# Nanobody replacements against the bacterial UPF0235 protein EPN42_14105

Target sequence: MCTSACSRTPPSAPESRSERLLRVHVRPGARAECVSVTDDGGLLVATRARAVDGRANEAVRRLVAQAAGVPLREVLLVHGERSRTKLLQIANLTPQEALANVERNSR

Starting nanobody, numbered sequentially along the chain: QVQLVESGGGLVQPGGSLRLSCAASRSVSNIDLMGWYRQAPGKERESVASHLRSGRTVYADSVKGRFTISRDNAKNTVYLQMNSLKPEDTAVYYCTTYARGQSSLSWGQGTQVTVSS

This is the structural model for those sequences.
Amino acid sequence: MCTSACSRTPPSAPESRSERLLRVHVRPGARAECVSVTDDGGLLVATRARAVDGRANEAVRRLVAQAAGVPLREVLLVHGERSRTKLLQIANLTPQEALANVERNSR
Amino acid sequence: QVQLVESGGGLVQPGGSLRLSCAASRSVSNIDLMGWYRQAPGKERESVASHLRSGRTVYADSVKGRFTISRDNAKNTVYLQMNSLKPEDTAVYYCTTYARGQSSLSWGQGTQVTVSS
Repeated sequence: MCTSACSRTPPSAPESRSERLLRVHVRPGARAECVSVTDDGGLLVATRARAVDGRANEAVRRLVAQAAGVPLREVLLVHGERSRTKLLQIANLTPQEALANVERNSR
Repeated sequence: QVQLVESGGGLVQPGGSLRLSCAASRSVSNIDLMGWYRQAPGKERESVASHLRSGRTVYADSVKGRFTISRDNAKNTVYLQMNSLKPEDTAVYYCTTYARGQSSLSWGQGTQVTVSS
């Protein structure tokens, strides 16, 4: 499912001090939707949703929820509503657990 | 119940090195992540390094280039090689695992690392 569009290294994100915040780099307007783990300990989310129409945030939350295997309501956008670099909180998972879940579910 | 046993902590001078190891108390074939957290006095616990089942490694920015995580899948053992140690690395280091069927990380009891003259 997730292909070369998700393999690129995202730009550096601001340092996060919270153990509960998951860094997400968003690639809007992608031909295929996917979620992958990045080398800097976050997620790369490719979505068909375009950045200009404001629907990317909902798509990112949905894709992350699906990839991590959690209900959508548990995925909260904490920072970066208008940015391609977002910080999310998943109510019942640490970022590390979310990364592990994403990798497990993609295989 | 998976139990985690850390070793390798201690007192070291700035610029020195330590190698931490952590073994699961029993073999678990479906460990999706092994890693290390640390907590310094008065600070929040933070992720230091993680080794995912895929082989991907993830490091906190503060330790990149100085720390190396590695994993021996046959022994369900994870190692943290800590080089160029700084006083700011002083903390209790906790081994963690996340296996299929777990609802959350499993934690070791911690091992003290002190970097001081």

All structures and binding changes here are computational predictions, not observations.

## Y to F at position 98 and L to Y at position 105

The predicted effect of these CDR3 replacements on binding was negative. In the parent, the starting nanobody, Y98 lay against target E97, A100 and N101 and hydrogen-bonded to N101, while L105 rested on E97. The variant could not be placed reliably, leaving the lost hydroxyl and the added bulk both suspect.

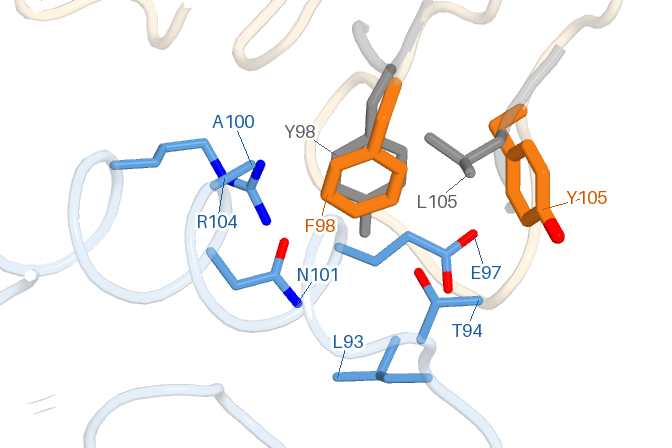
Replacements F98 and Y105 near target E97 and N101, with old side chains gray, new ones orange and target residues blue. These views use one predicted model apiece and draw its polar contacts as dashes; only those that persist from model to model count as bonds in the text.

## L to S at position 105

Placed in the parent, this replacement shifted predicted binding very favorably. Serine kept the backbone hydrogen bond to target E97 and added one through its side chain; a small hydroxyl plausibly suited the carboxylate better than leucine had. The pose also shifted, moving binder L33 from target A100 toward E97. This design became the parent.

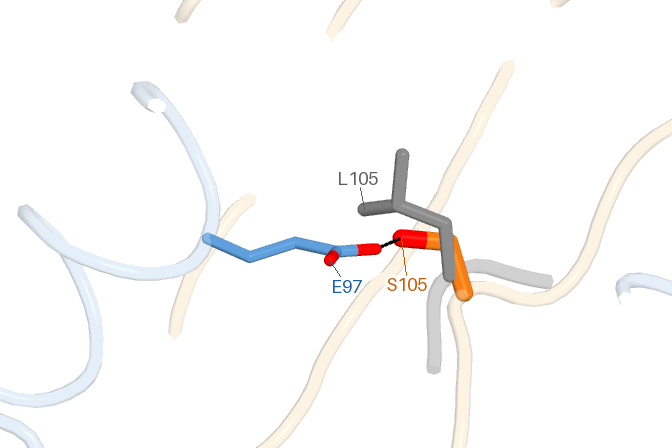
L to S at position 105, beside target E97.

## S to D at position 103

Given this replacement, predicted binding dropped. Binder S103, in CDR3, had only grazed target N92, and aspartate found no lasting partner. Binder R100 also lost its hydrogen bond to the backbone of target A67, suggesting an indirect cost through the loop.

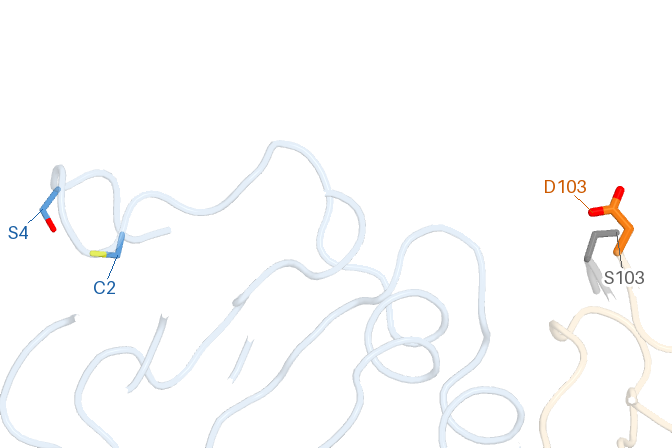
S to D at position 103, with target C2 and S4.

## L to I at position 52 and S to Q at position 103

This double variant was predicted to perform worse than the parent. In CDR2, L52 had lain against target A100 and E103, whereas isoleucine met L99 and A100. Glutamine made no stable contact. The pose shifted and binder R100 lost its hydrogen bonds to the target backbone, but neither replacement could be singled out.

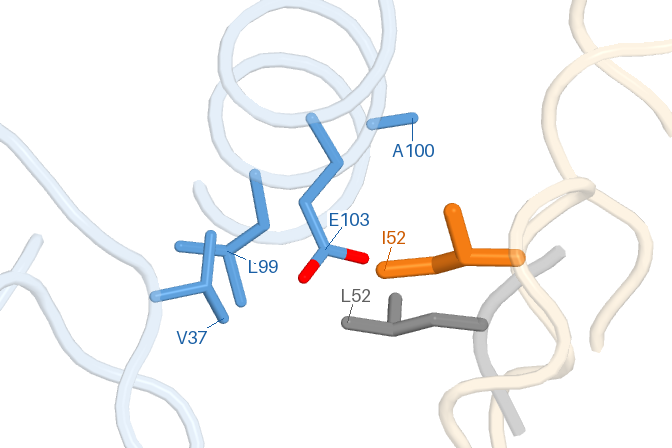
L to I at position 52, among target L99, A100 and E103.

## S to V at position 50

With this CDR2 replacement, modelled binding appeared essentially unaffected. Valine settled against target Q96, which serine had only brushed, while a shift in pose moved binder L33 from target E97 to A100. The contacts seemed rearranged without net benefit, and serine was kept.

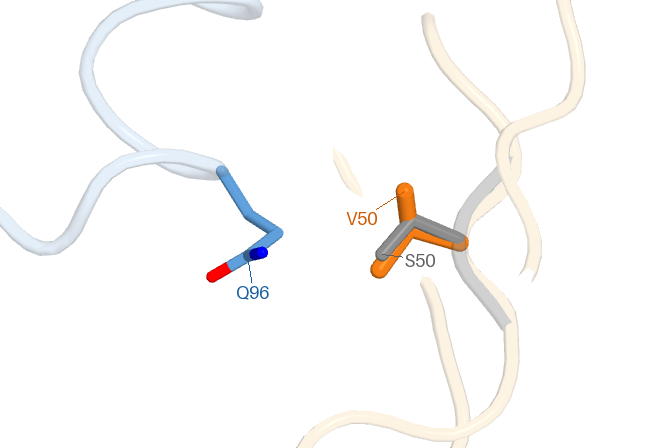
S to V at position 50, next to target Q96.

## T to V at position 57 and Y to R at position 98

The computed effect of this pair on binding was negative. Position 57 stayed at the fringe of target D39. R98 still reached target E97 and hydrogen-bonded to N101, but lost the ring's packing against A100 and N101 and brought positive charge near R104. These changes may have mattered most, though the arginine was not tested alone.

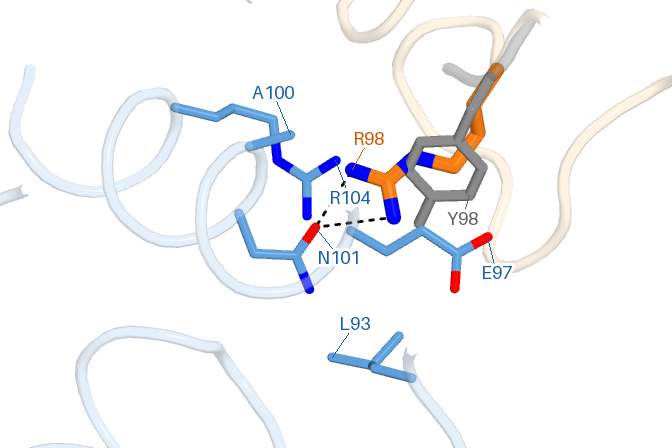
Y to R at position 98, with target E97, A100, N101 and R104.

## S to E at position 54

This replacement shifted predicted binding very unfavorably. Binder S54, in CDR2, had hydrogen-bonded to target E103, and the variant yielded no trustworthy pose. Glutamate presumably set a longer, negatively charged side chain against that carboxylate.

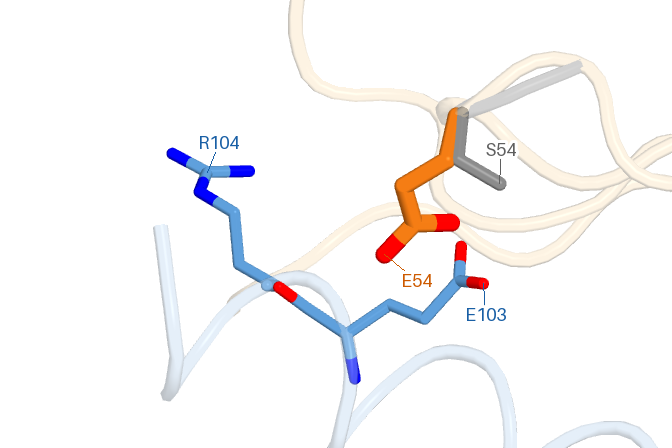
S to E at position 54, facing target E103 and R104.

## R to W at position 56 and S to H at position 103

Given these replacements, predicted binding dropped sharply. Binder R56 had formed salt bridges with target D39 and E103, hydrogen-bonded to the V37 backbone and lain along V37 and T38. Binder S103 had been peripheral. With no dependable pose, the two effects could not be separated in this design.

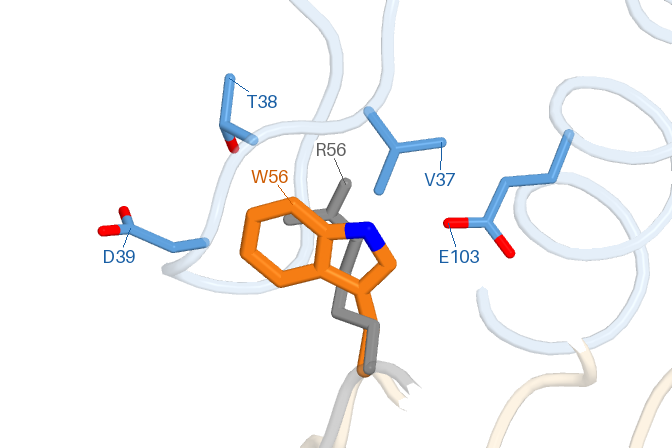
R to W at position 56, near target V37, D39 and E103.

## R to W at position 56

The single variant was predicted to perform far worse than the parent. It too lacked a reliable pose, so tryptophan was damaging even without the histidine. A bulky, neutral ring could not form salt bridges with target D39 and E103, and probably fitted poorly between them.

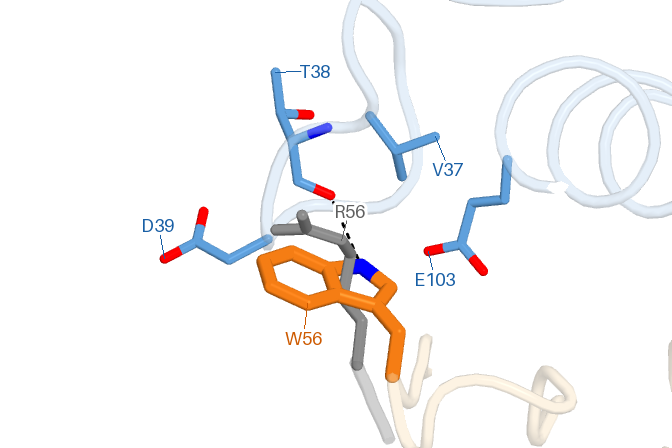
R to W at position 56, with target V37, T38, D39 and E103.

## Y to F at position 98 and G to Y at position 101

In the presence of this pair, modelled binding appeared diminished. F98 lay against target L93, E97 and N101, but lost the A100 contact and the hydrogen bond to N101. Binder Y101 only skimmed target R104, where glycine had made no stable contact. The pose shifted and binder R100 lost its hydrogen bonds to the target backbone; either replacement could have been responsible.

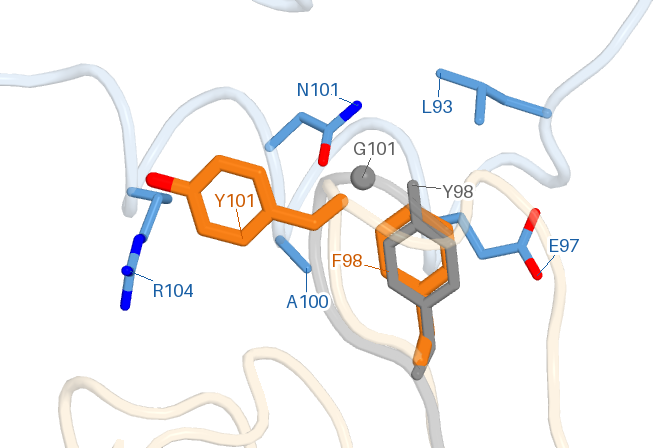
Replacements F98 and Y101, with target L93, E97, N101 and R104.

## S to Y at position 105

The predicted effect of this replacement was strongly negative. Binder S105 had held target E97 through both backbone and side chain, whereas the variant could not be positioned with confidence. Tyrosine also carries a hydroxyl, so the position apparently needed small size as well as polarity.

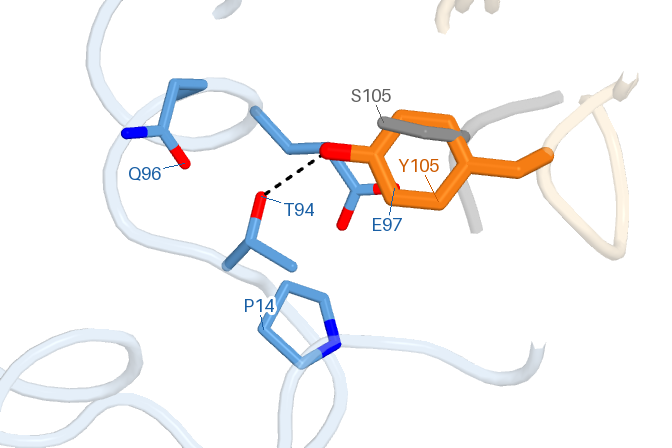
S to Y at position 105, near target T94, Q96 and E97.

## L to N at position 33 and G to L at position 101

Placed together in the parent, these replacements shifted computed binding very unfavorably. Binder L33, in CDR1, had nestled against target Q96 and E97, and binder G101 had no regular partner. No credible pose emerged. Lost nonpolar packing, a less flexible CDR3, or both may have contributed.

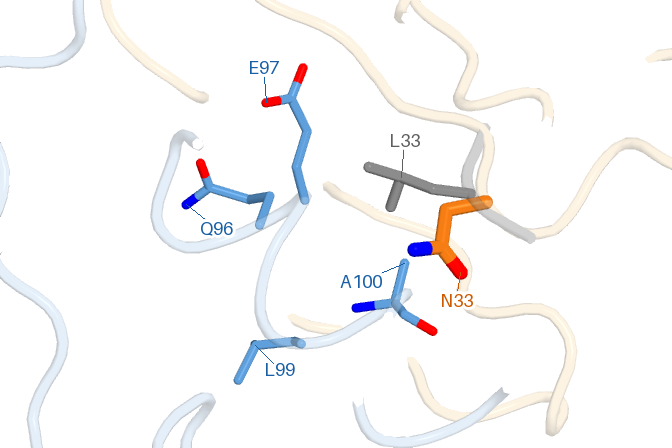
L to N at position 33, with target Q96, E97 and A100.

## V to F at position 58

Given this CDR2 replacement, predicted binding rose. Valine had reached only target G41, whereas phenylalanine spread across the D39, D40 and G41 loop and on to L99. The broad ring likely covered surface that valine was too short to reach. Binder W107 also met target P10. This design became the parent.

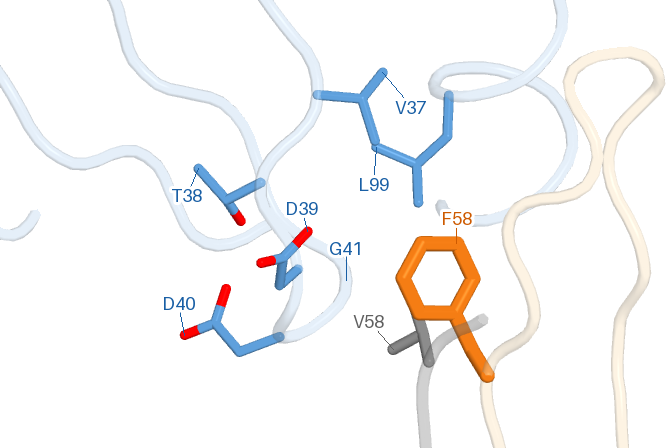
V to F at position 58, against target D39, D40, G41 and L99.

## N to S at position 30

This variant was predicted to perform on par with the parent. Binder N30, in CDR1, had been only marginally in contact with target R104, so serine, with no lasting contact, gave up little. A new backbone hydrogen bond from binder S47 to target E19 brought no evident gain, and asparagine stayed.

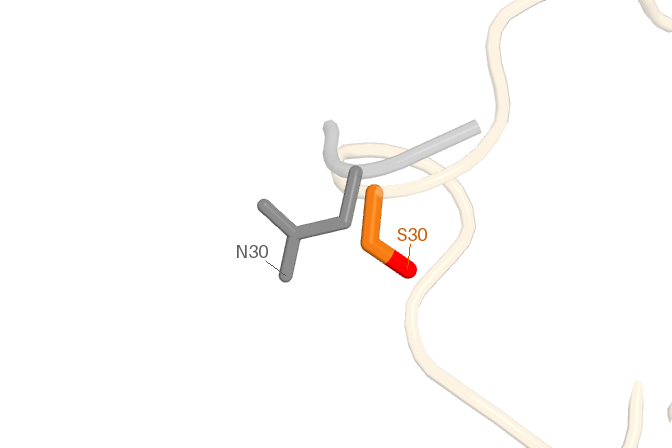
N to S at position 30, with no target residue close enough to draw.

## L to T at position 33

In the presence of this replacement, modelled binding appeared greatly diminished. As with the earlier design carrying asparagine here, the pose was unresolved. Both residues are smaller and more polar than leucine, suggesting that its nonpolar bulk against target Q96 and E97 was important.

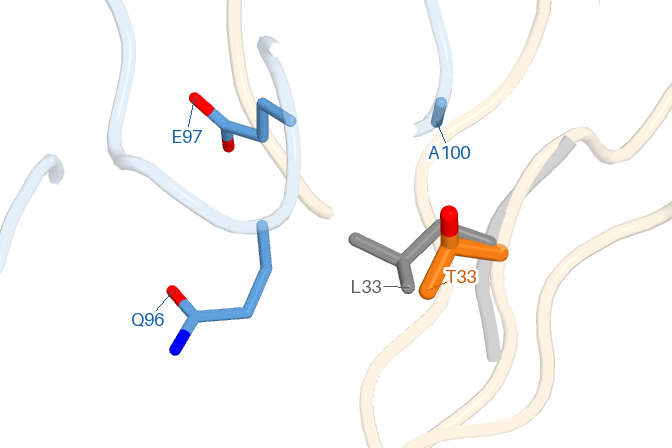
L to T at position 33, beside target Q96, E97 and A100.

## R to K at position 56 and R to G at position 100

The predicted effect of this pair on binding was positive. K56 kept the salt bridge to target E103 but gave up V37 and D39. Binder R100 had lain along target N101, R104 and N105, hydrogen-bonding to N105 and the A67 and N101 backbones; glycine merely brushed N101 and R104. The pose shifted, and the backbone of binder G101 now hydrogen-bonded to target N101.

With so much contact lost, the gain was not readily explained. Removing a positive charge beside target R104 may have helped, but neither replacement was isolated. Both were carried into the new parent.

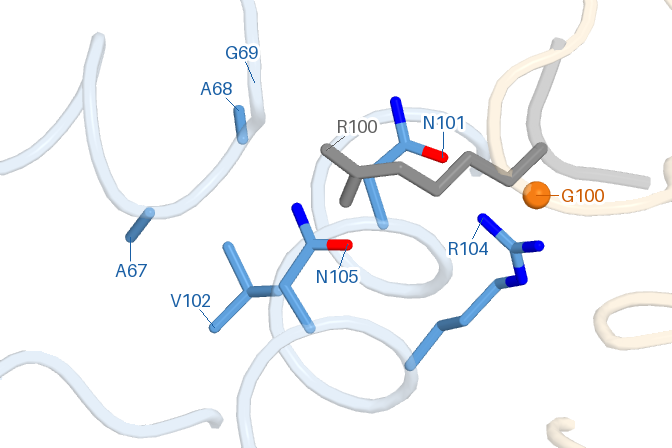
R to G at position 100, near target A67, N101, R104 and N105.

## S to L at position 50

This replacement shifted predicted binding unfavorably. Leucine pressed against target Q96, but binder L33 lost target E97, F58 lost L99, and G101 lost its hydrogen bond to N101. Where valine had been tolerated, the larger leucine may have wedged neighboring contacts apart.

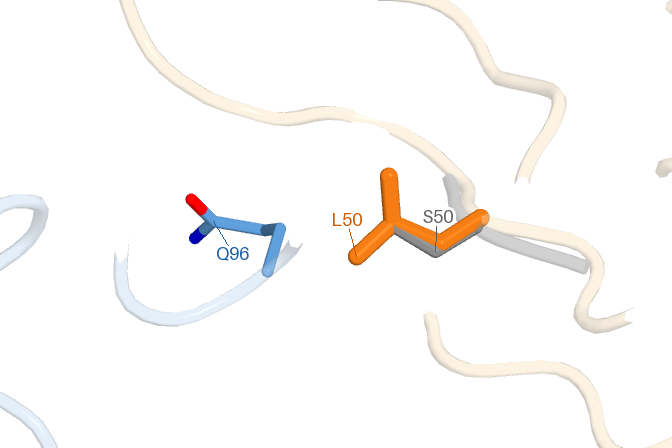
S to L at position 50, against target Q96.

## S to I at position 50 and F to H at position 58

Given these replacements, computed binding dropped steeply. Isoleucine met target Q96, and binder L33 again lost E97. H58 hydrogen-bonded to the backbone of target D39 and G41 but no longer covered D40 or L99. The new polar contacts apparently did not offset the lost packing, though each replacement's share was unknown.

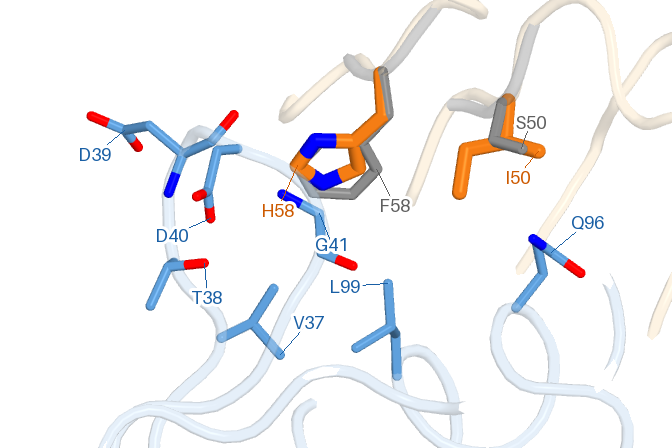
Replacements I50 and H58, with target D39, G41, Q96 and L99.

## Y to E at position 98

This variant was predicted to perform far worse than the parent. The nanobody adopted a different pose, with E98 against target P71 and L72 and salt-bridged to R73. At the original site, glutamate would have lacked the ring's packing and faced target E97, a likely source of repulsion. The parent was retained.

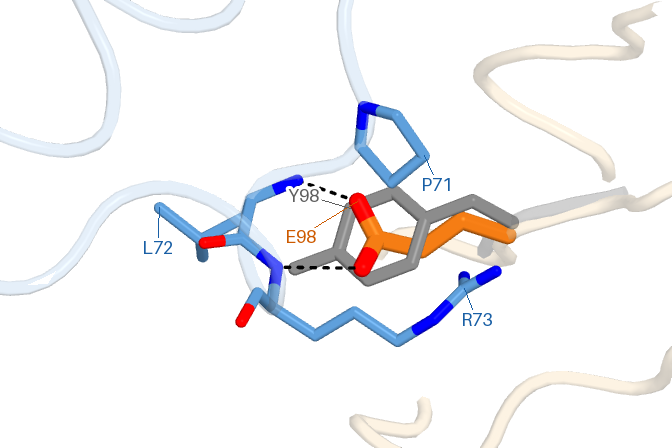
Y to E at position 98, with target P71, L72 and R73.

## What the target wants from a binder

The best design combined L to S at position 105, V to F at position 58, R to K at position 56 and R to G at position 100. Its predicted binding was far better than at the start, with a confidently modelled interface.

Final sequence: QVQLVESGGGLVQPGGSLRLSCAASRSVSNIDLMGWYRQAPGKERESVASHLRSGKTFYADSVKGRFTISRDNAKNTVYLQMNSLKPEDTAVYYCTTYAGGQSSSSWGQGTQVTVSS

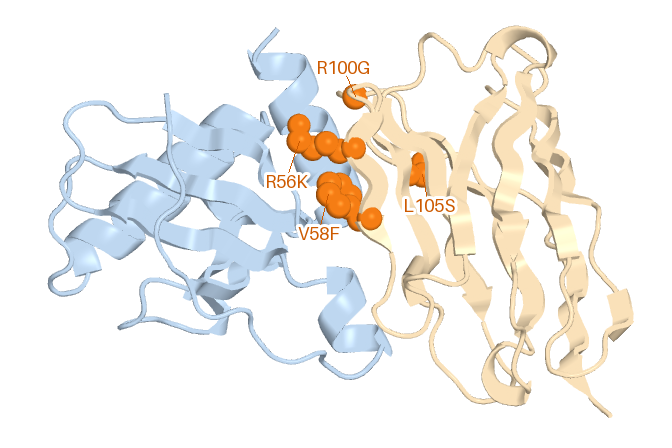
The final complex, with the target pale blue, the binder pale orange and side chains differing from the start as orange spheres.

The predictions favored a binder that gripped the target helix from Q96 to R104 and covered the adjacent D39 to G41 loop. Packing came from leucine at binder position 33, against Q96 and E97; phenylalanine at 58, spanning the loop and L99; and tyrosine at 98, lying on E97, A100 and N101 with a hydrogen bond to N101.

The target's acidic residues were best met by serine at binder positions 105, for E97, and 54, for E103, with a positive side chain at 56. Lysine there was favored together with glycine at 100. Binder D32, salt-bridged to target R104, and Y37, hydrogen-bonded to Q96, added polar contacts but were never varied.

The predictions argued against glutamate at binder positions 54 and 98, large rings at 56 and 105, smaller polar residues at 33, and side chains larger than valine at 50. No design that altered binder S103 or G101 improved, although most carried a second replacement.